Editing a minibinder against an HK97 gp10 family phage protein

Our target is an HK97 gp10 family phage protein from unclassified Eubacteriales.

Here is its sequence: MIMVGIKITGIREIESNLNKIIKGTVEKEEKALLEAGELLKKEMQKEVNVSGKKQKHIRDDIKVSTVKEDEYGIKEISVGPGKETGWRAKFLEYGTSKMTAKPFMEKAYRNVKDQIKKKIEGVYKI

And here is the minibinder we start from: SLLSEQAEAIIRAAEEAGATPDFQLYQDKDTGDRWLLLVTARRDDKGRPVYRARLYRLREGERRPSRPYRTLRLNAAVYEALVQAIQ

Every structure I describe, and every gain, loss or tie, is a computational estimate rather than a measurement.

We begin with Leu82Phe, in the binder's second helix. In silico, this edit should leave affinity for the target about where it is. The leucine rests against the target's Ile21, and the larger phenylalanine ring reaches Leu18 and Ile22 as well. So there seems to be room for a bigger hydrophobic group, but no clear reward for supplying one. The starting design remains our baseline.

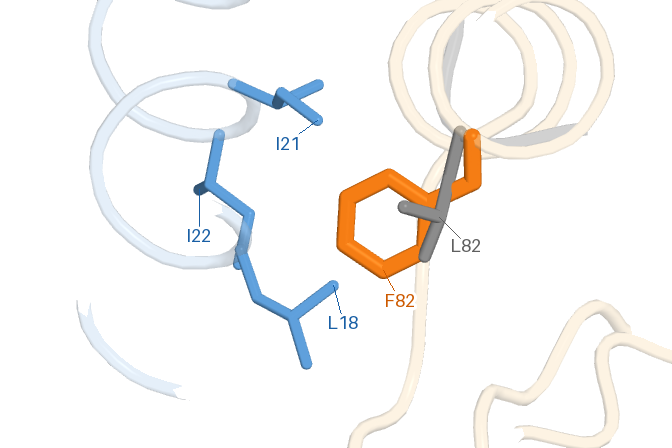
Leu82Phe beside target Leu18, Ile21 and Ile22, with the old side chain in gray, the new one in orange and target residues in blue. Throughout, dashed lines are the polar contacts of just the one model drawn; the description keeps to bonds found in a majority of the models.

Next comes Asp28Asn, in the binder's first strand. With this edit, the binder is predicted to hold the target far less firmly. The aspartate hydrogen bonds to the backbone of target Ile11, whereas the asparagine variant has no reliable placement on the target. The two side chains are nearly the same shape, so the lost charge may be what matters, either at the interface or within the binder itself. We keep the aspartate.

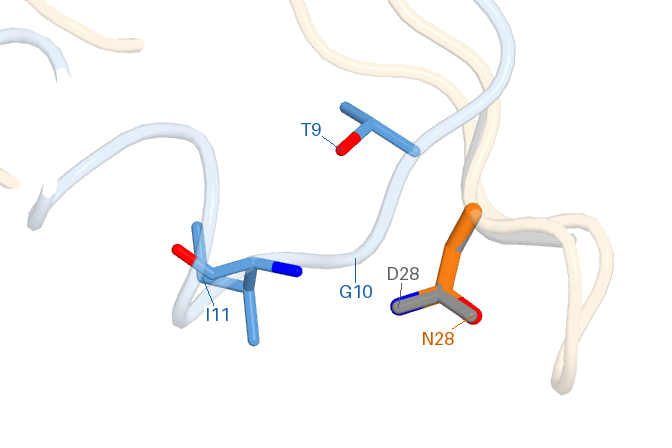
Asp28Asn, shown with target Thr9, Gly10 and Ile11.

One residue along, in a loop, we have Lys29Arg. On this prediction, binding would be essentially no different. Both residues make a backbone hydrogen bond with target Thr9. Arginine also leans on that threonine and forms a salt bridge with target Glu13. That sounds attractive, but charged groups give up favorable interactions with water when they pair, which may cancel the benefit. The baseline stays as it is.

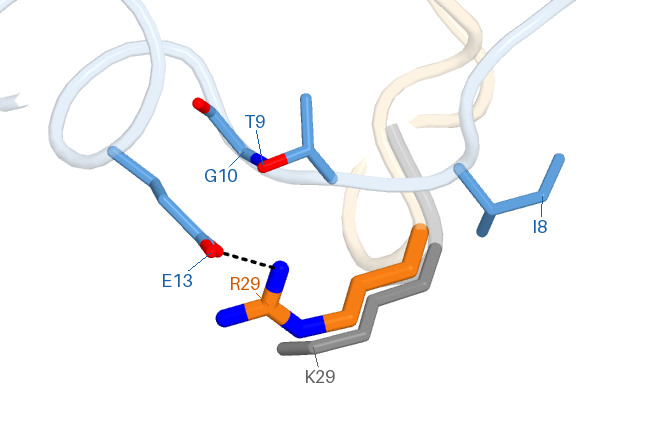
Lys29Arg near target Ile8, Thr9, Gly10 and Glu13.

Now two edits together, Tyr69Phe in the binder's fourth strand and Asn75Arg in the loop after it. In silico, the pair should lower affinity sharply. In the baseline, Tyr69 lies against target Ile11 and Asn75 hydrogen bonds to target Glu29; afterward, no dependable bound arrangement emerges. You might expect arginine to suit a nearby glutamate, but it is much longer than asparagine and may not fit. The missing tyrosine hydroxyl could also be responsible. Neither edit goes forward.

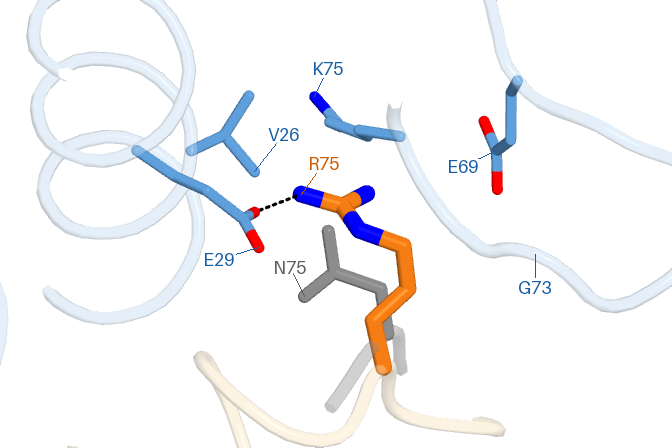
Asn75Arg among target Val26, Glu29, Glu69, Gly73 and Lys75.

The next step is Leu55Tyr, in the binder's third strand. With it, the binder is expected to hold the target less firmly. Leucine meets Ile14 on a target helix, while the tyrosine variant cannot be positioned with confidence. My reading is that a long, rigid ring with a polar tip is a poor match for this aliphatic contact. Leucine stays.

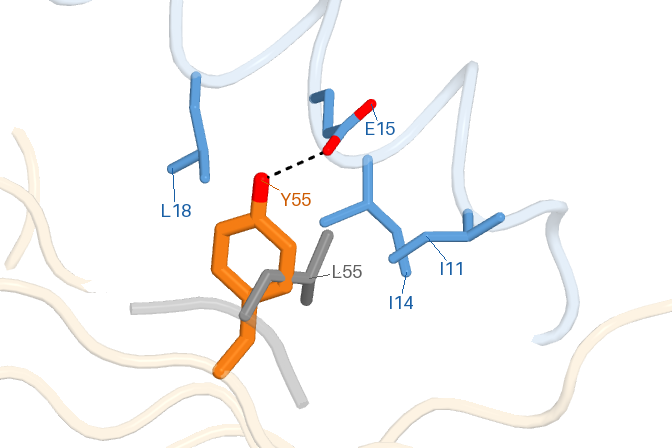
Leu55Tyr with target Ile11, Ile14, Glu15 and Leu18.

We move to a binder loop for Arg63His. On this prediction, the edit would make no real difference to binding. Neither arginine nor histidine keeps up any contact with the target, which probably explains why a change in size and charge passes unnoticed. We do not adopt it.

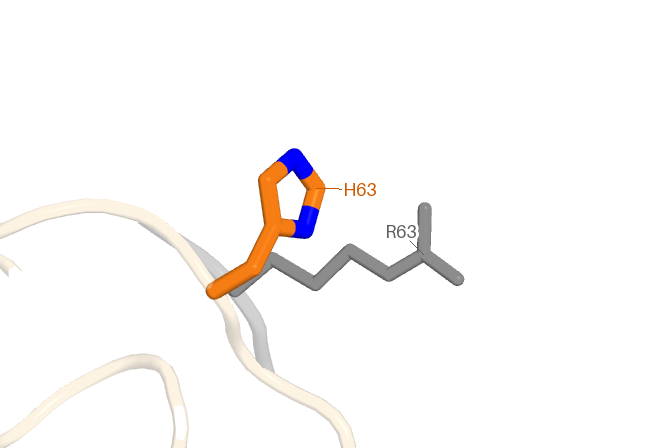
Arg63His, with no target residue close enough to draw.

Then there is Gln6Glu, in the binder's first helix. In silico, it should not appreciably alter affinity. An amide becomes a negatively charged carboxylate, but the position has no lasting contact with the target in either form. The charge appears to be tolerated, and the baseline is unchanged.

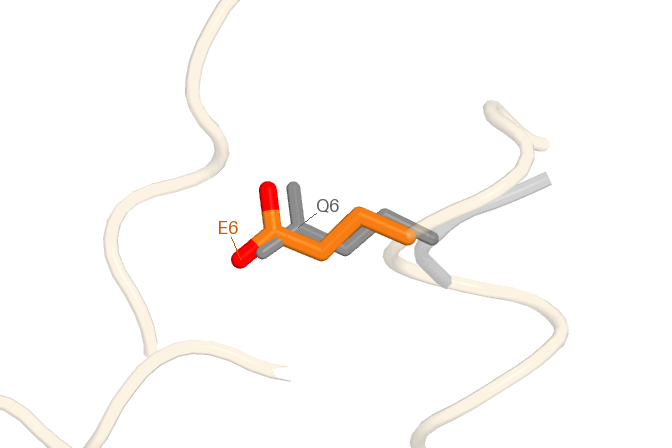
Gln6Glu, with no target residue within drawing range.

Back in the binder's first strand, we take Leu25Val and Tyr26Phe together. With these edits, the modelled binder holds the target much less firmly. Leu25 sits against target Ile6 and pairs its backbone with Lys7, while Tyr26 covers target Lys7, Thr9 and Ile14. The edited binder finds no convincing way to dock. Shortening a leucine and removing a hydroxyl look conservative, but this pairing of strands may demand a close fit. We cannot say which edit does the harm, and both are dropped.

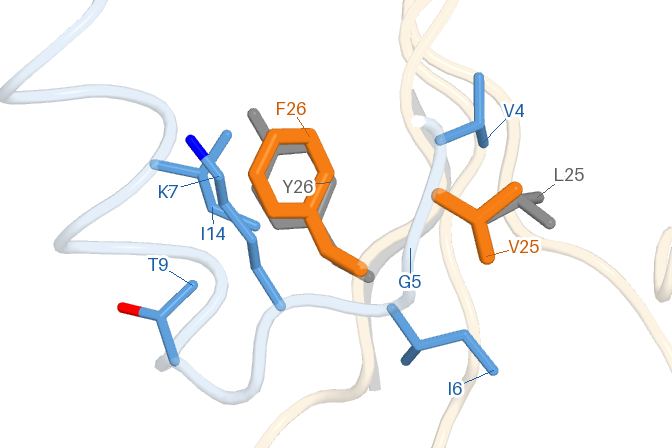
Leu25Val and Tyr26Phe alongside target Val4, Gly5, Ile6, Lys7, Thr9 and Ile14.

We return to the binder's second helix for Leu82Glu. On this prediction, binding would be weaker. The leucine's contact with target Ile21 gives way to an uncertain complex. Recall that phenylalanine is tolerated here. Together, these results suggest that the position accepts different sizes but wants a hydrophobic side chain, since a carboxylate gains little for leaving water to face an isoleucine. We keep Leu82.

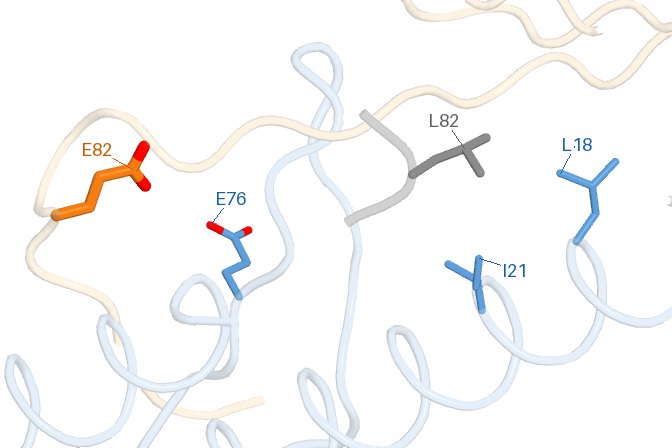
Leu82Glu laid onto the baseline's pose, near target Leu18, Ile21 and Glu76.

In the binder's second strand, the edit is Leu37Asp. In silico, this should lower affinity a great deal. Leu37 makes a nonpolar contact with target Leu18, and with aspartate there is no trustworthy bound structure. The likely cost is burying a charge against a leucine, and aspartate is also a poor strand former. The edit is set aside.

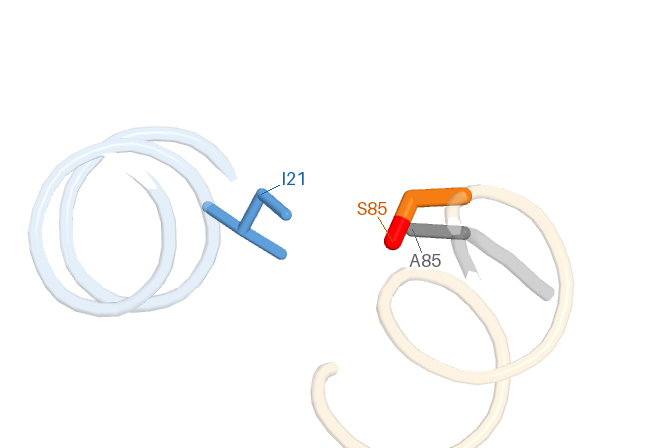
Leu37Asp superimposed on the baseline's pose, next to target Leu18.

This step combines Pro49Ile, in the binder's third strand, with Ala85Ser, in its second helix. With both, the binder is predicted to hold the target about as firmly as before. Proline touches target Tyr72, whereas isoleucine settles into no steady contact. Residue 85 only grazes target Lys7 and Ile21, as alanine or as serine. Apparently the proline's contact can be spared, at least in this combination. We stay with the baseline.

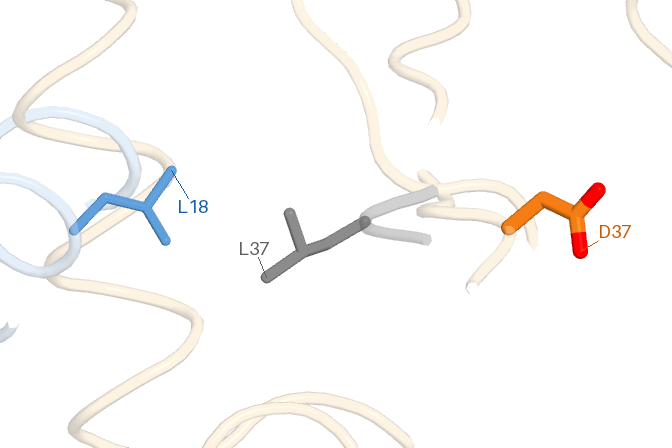
Ala85Ser near target Ile21.

Another pair follows, Tyr69Ile in the binder's fourth strand and Ala76Ile in its second helix. On this prediction, they would make binding weaker. Position 69 loses its contact with target Ile11, while position 76 goes from brushing target Gly73 to resting on Tyr124. Binder Asp28 also trades its hydrogen bond to the target's Ile11 backbone for a backbone bond with Thr9. Losing the aromatic ring may outweigh the new packing, but neither edit is tested alone. Both are left behind.

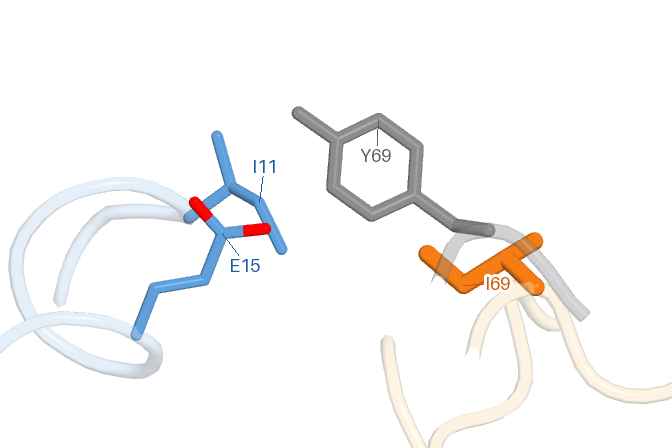
Tyr69Ile with target Ile11 and Glu15.

Further along the binder's second helix comes Ala81Val. In silico, it should raise affinity for the target. Alanine reaches only target Thr25. Valine keeps that contact and adds Tyr124 and Ile126, near the end of the target chain. Its extra methyl groups seem to fill a space between two parts of the target, burying nonpolar surface that alanine leaves open. This design becomes the baseline.

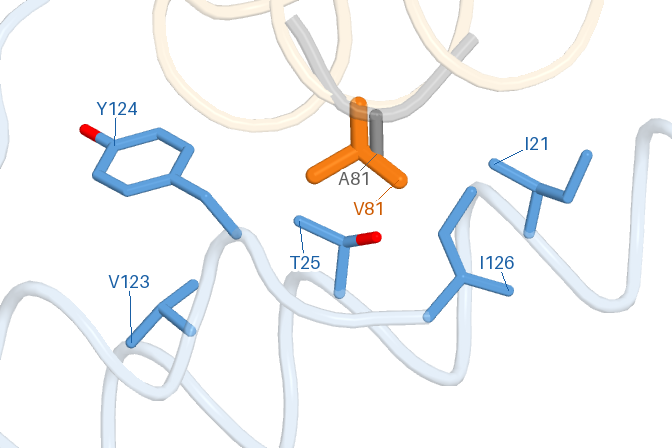
Ala81Val among target Ile21, Thr25, Val123, Tyr124 and Ile126.

On that background we try Leu2Pro, at the start of the binder's first helix, and Arg34Gln, in its second strand. With these, the binder is predicted to hold the target more firmly. Leu2 lies against target Gly5 and Ile6, and proline gives up those contacts. Arg34 also presses on Ile6, which glutamine hardly reaches. Elsewhere, binder Lys29 settles against target Thr9 and Gly10, and Asp28 loses its hydrogen bond to the target's Ile11 backbone.

These contacts do not readily explain the gain, and I cannot credit either edit separately. They do suggest that the Asp28Asn result involves more than losing that hydrogen bond. Both edits join the baseline.

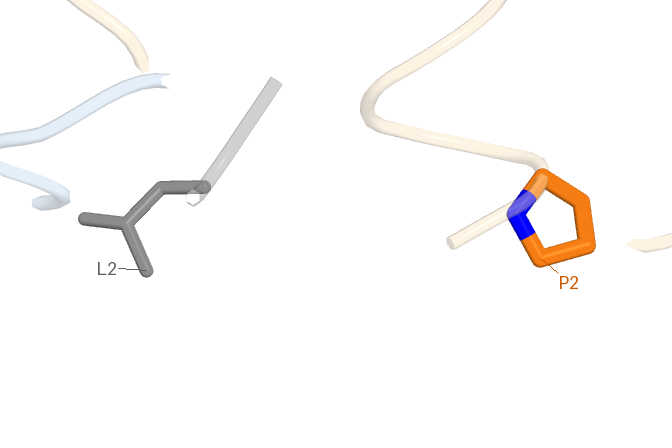
Leu2Pro, with the old binder laid onto the new pose and no target residue near enough to draw.

Next we pair Leu72Arg, in the binder's fourth strand, with Val81Ile. On this prediction, binding would be weaker. Leu72 only skims target Ile22, while arginine lies against it and hydrogen bonds to target Asn19; binder Leu74 meets Ile22 too. At position 81, however, isoleucine retains target Thr25 and Tyr124 but loses Ile126. Binder Arg48 also leaves target Glu71, and a backbone hydrogen bond between binder Ala76 and target Gly73 disappears. Perhaps the added bulk, from either edit, tightens one region while prying another apart. We keep Leu72 and Val81.

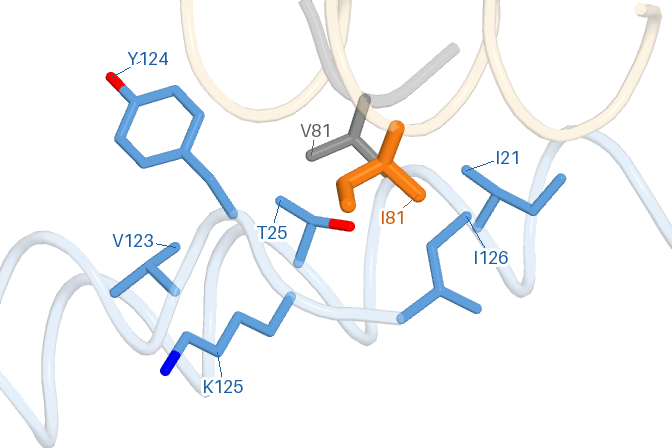
Val81Ile among target Ile21, Thr25, Val123, Tyr124, Lys125 and Ile126.

We revisit the binder's third strand with Pro49Val. In silico, this should raise affinity. Like proline, valine touches target Tyr72, but it also makes a backbone hydrogen bond with Glu71. Around it, binder Tyr51 bonds to the backbone of target Tyr72, and binder Leu74 and Ala76 close against target Ile22 and Gly73, respectively.

Proline has no backbone NH to donate, while valine has one and favors strands, so it plausibly helps this strand pair with the target loop. Yet isoleucine shares those properties and showed no gain. It is larger, and came with Ala85Ser on an earlier baseline, so size or context may matter too. Val49 is carried forward.

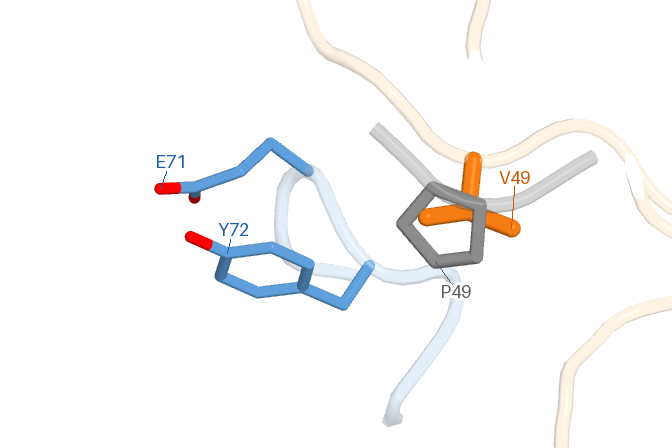
Pro49Val beside target Glu71 and Tyr72.

Now consider Glu80Tyr, in the binder's second helix. With this edit, the binder is expected to hold the target about as firmly as the baseline does. Glutamate lies against target Tyr124, and so does tyrosine. The aromatic ring finds no new partner, which may be why it offers no advantage. Glu80 remains.

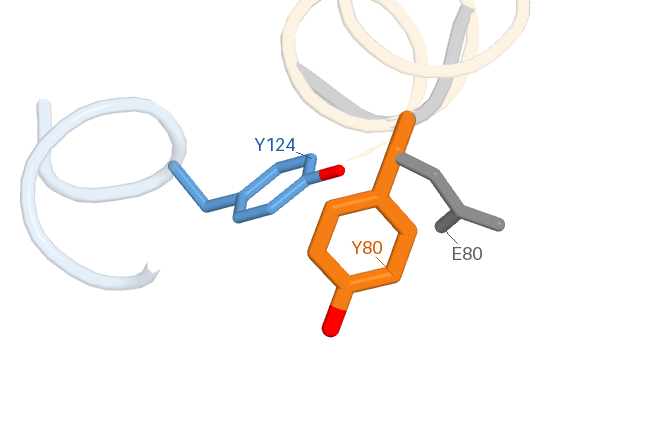
Glu80Tyr next to target Tyr124.

At the beginning of that helix, we try Ala76Ser. On this prediction, the edit would make binding weaker. Alanine nestles against target Gly73 and Ile74 and shares a backbone hydrogen bond with Gly73. Serine maintains none of this. A hydroxyl may be unwelcome where the chains approach so closely, and so a small side chain change can cost a backbone interaction. We keep the alanine.

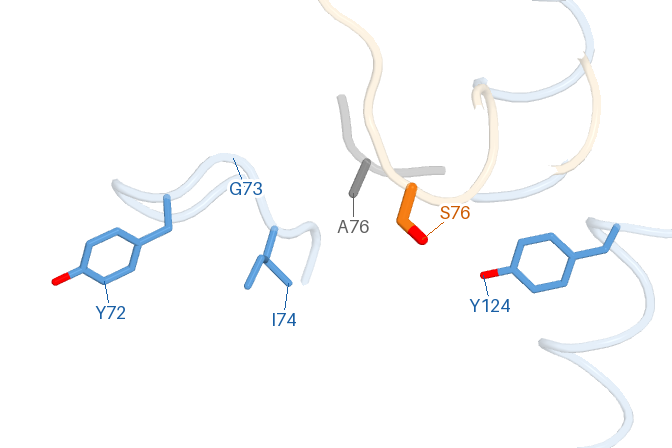
Ala76Ser with target Tyr72, Gly73, Ile74 and Tyr124.

That leaves our best design, which carries Leu2Pro, Arg34Gln, Pro49Val and Ala81Val. It is predicted to bind far better than the starting design, and its interface is modelled with confidence.

Here is its sequence: SPLSEQAEAIIRAAEEAGATPDFQLYQDKDTGDQWLLLVTARRDDKGRVVYRARLYRLREGERRPSRPYRTLRLNAAVYEVLVQAIQ

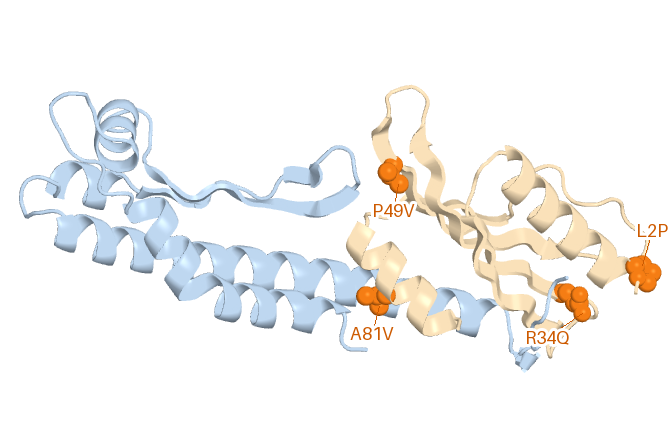
The final complex, with the target in pale blue, the binder in pale orange and side chains that differ from the start as orange spheres.

So what does this target want from a binder? The predictions favor, first, a strand that pairs with the target from Gly5 to Thr9, as binder residues 24 to 29 do. Keep Leu25 and Tyr26 as a pair, and keep aspartate at 28. Second, they favor a hydrophobic face against the target's helical Ile11, Ile14, Leu18, Ile21 and Ile22, supplied by binder Trp35, Leu37, Leu55, Tyr69, Leu74, Val78 and Leu82. Avoid acidic residues at 37 and 82, and tyrosine at 55. Alongside that face, binder Arg70 and Asn75 offer polar partners to target Glu15 and Glu29. Keeping Tyr69 and Asn75 looks prudent, though that evidence comes only from paired edits.

Third, the predictions favor compact nonpolar side chains toward the target's loop around Tyr72 and its chain end: valine at binder position 49, with its backbone bonded to target Glu71; alanine rather than serine at 76, against target Gly73; and valine at 81, between target Thr25, Tyr124 and Ile126. Binder Pro2 and Gln34 are favored together, for reasons that remain unclear. Simply adding a salt bridge at 29, or an aromatic ring at 80 or 82, brings no predicted gain.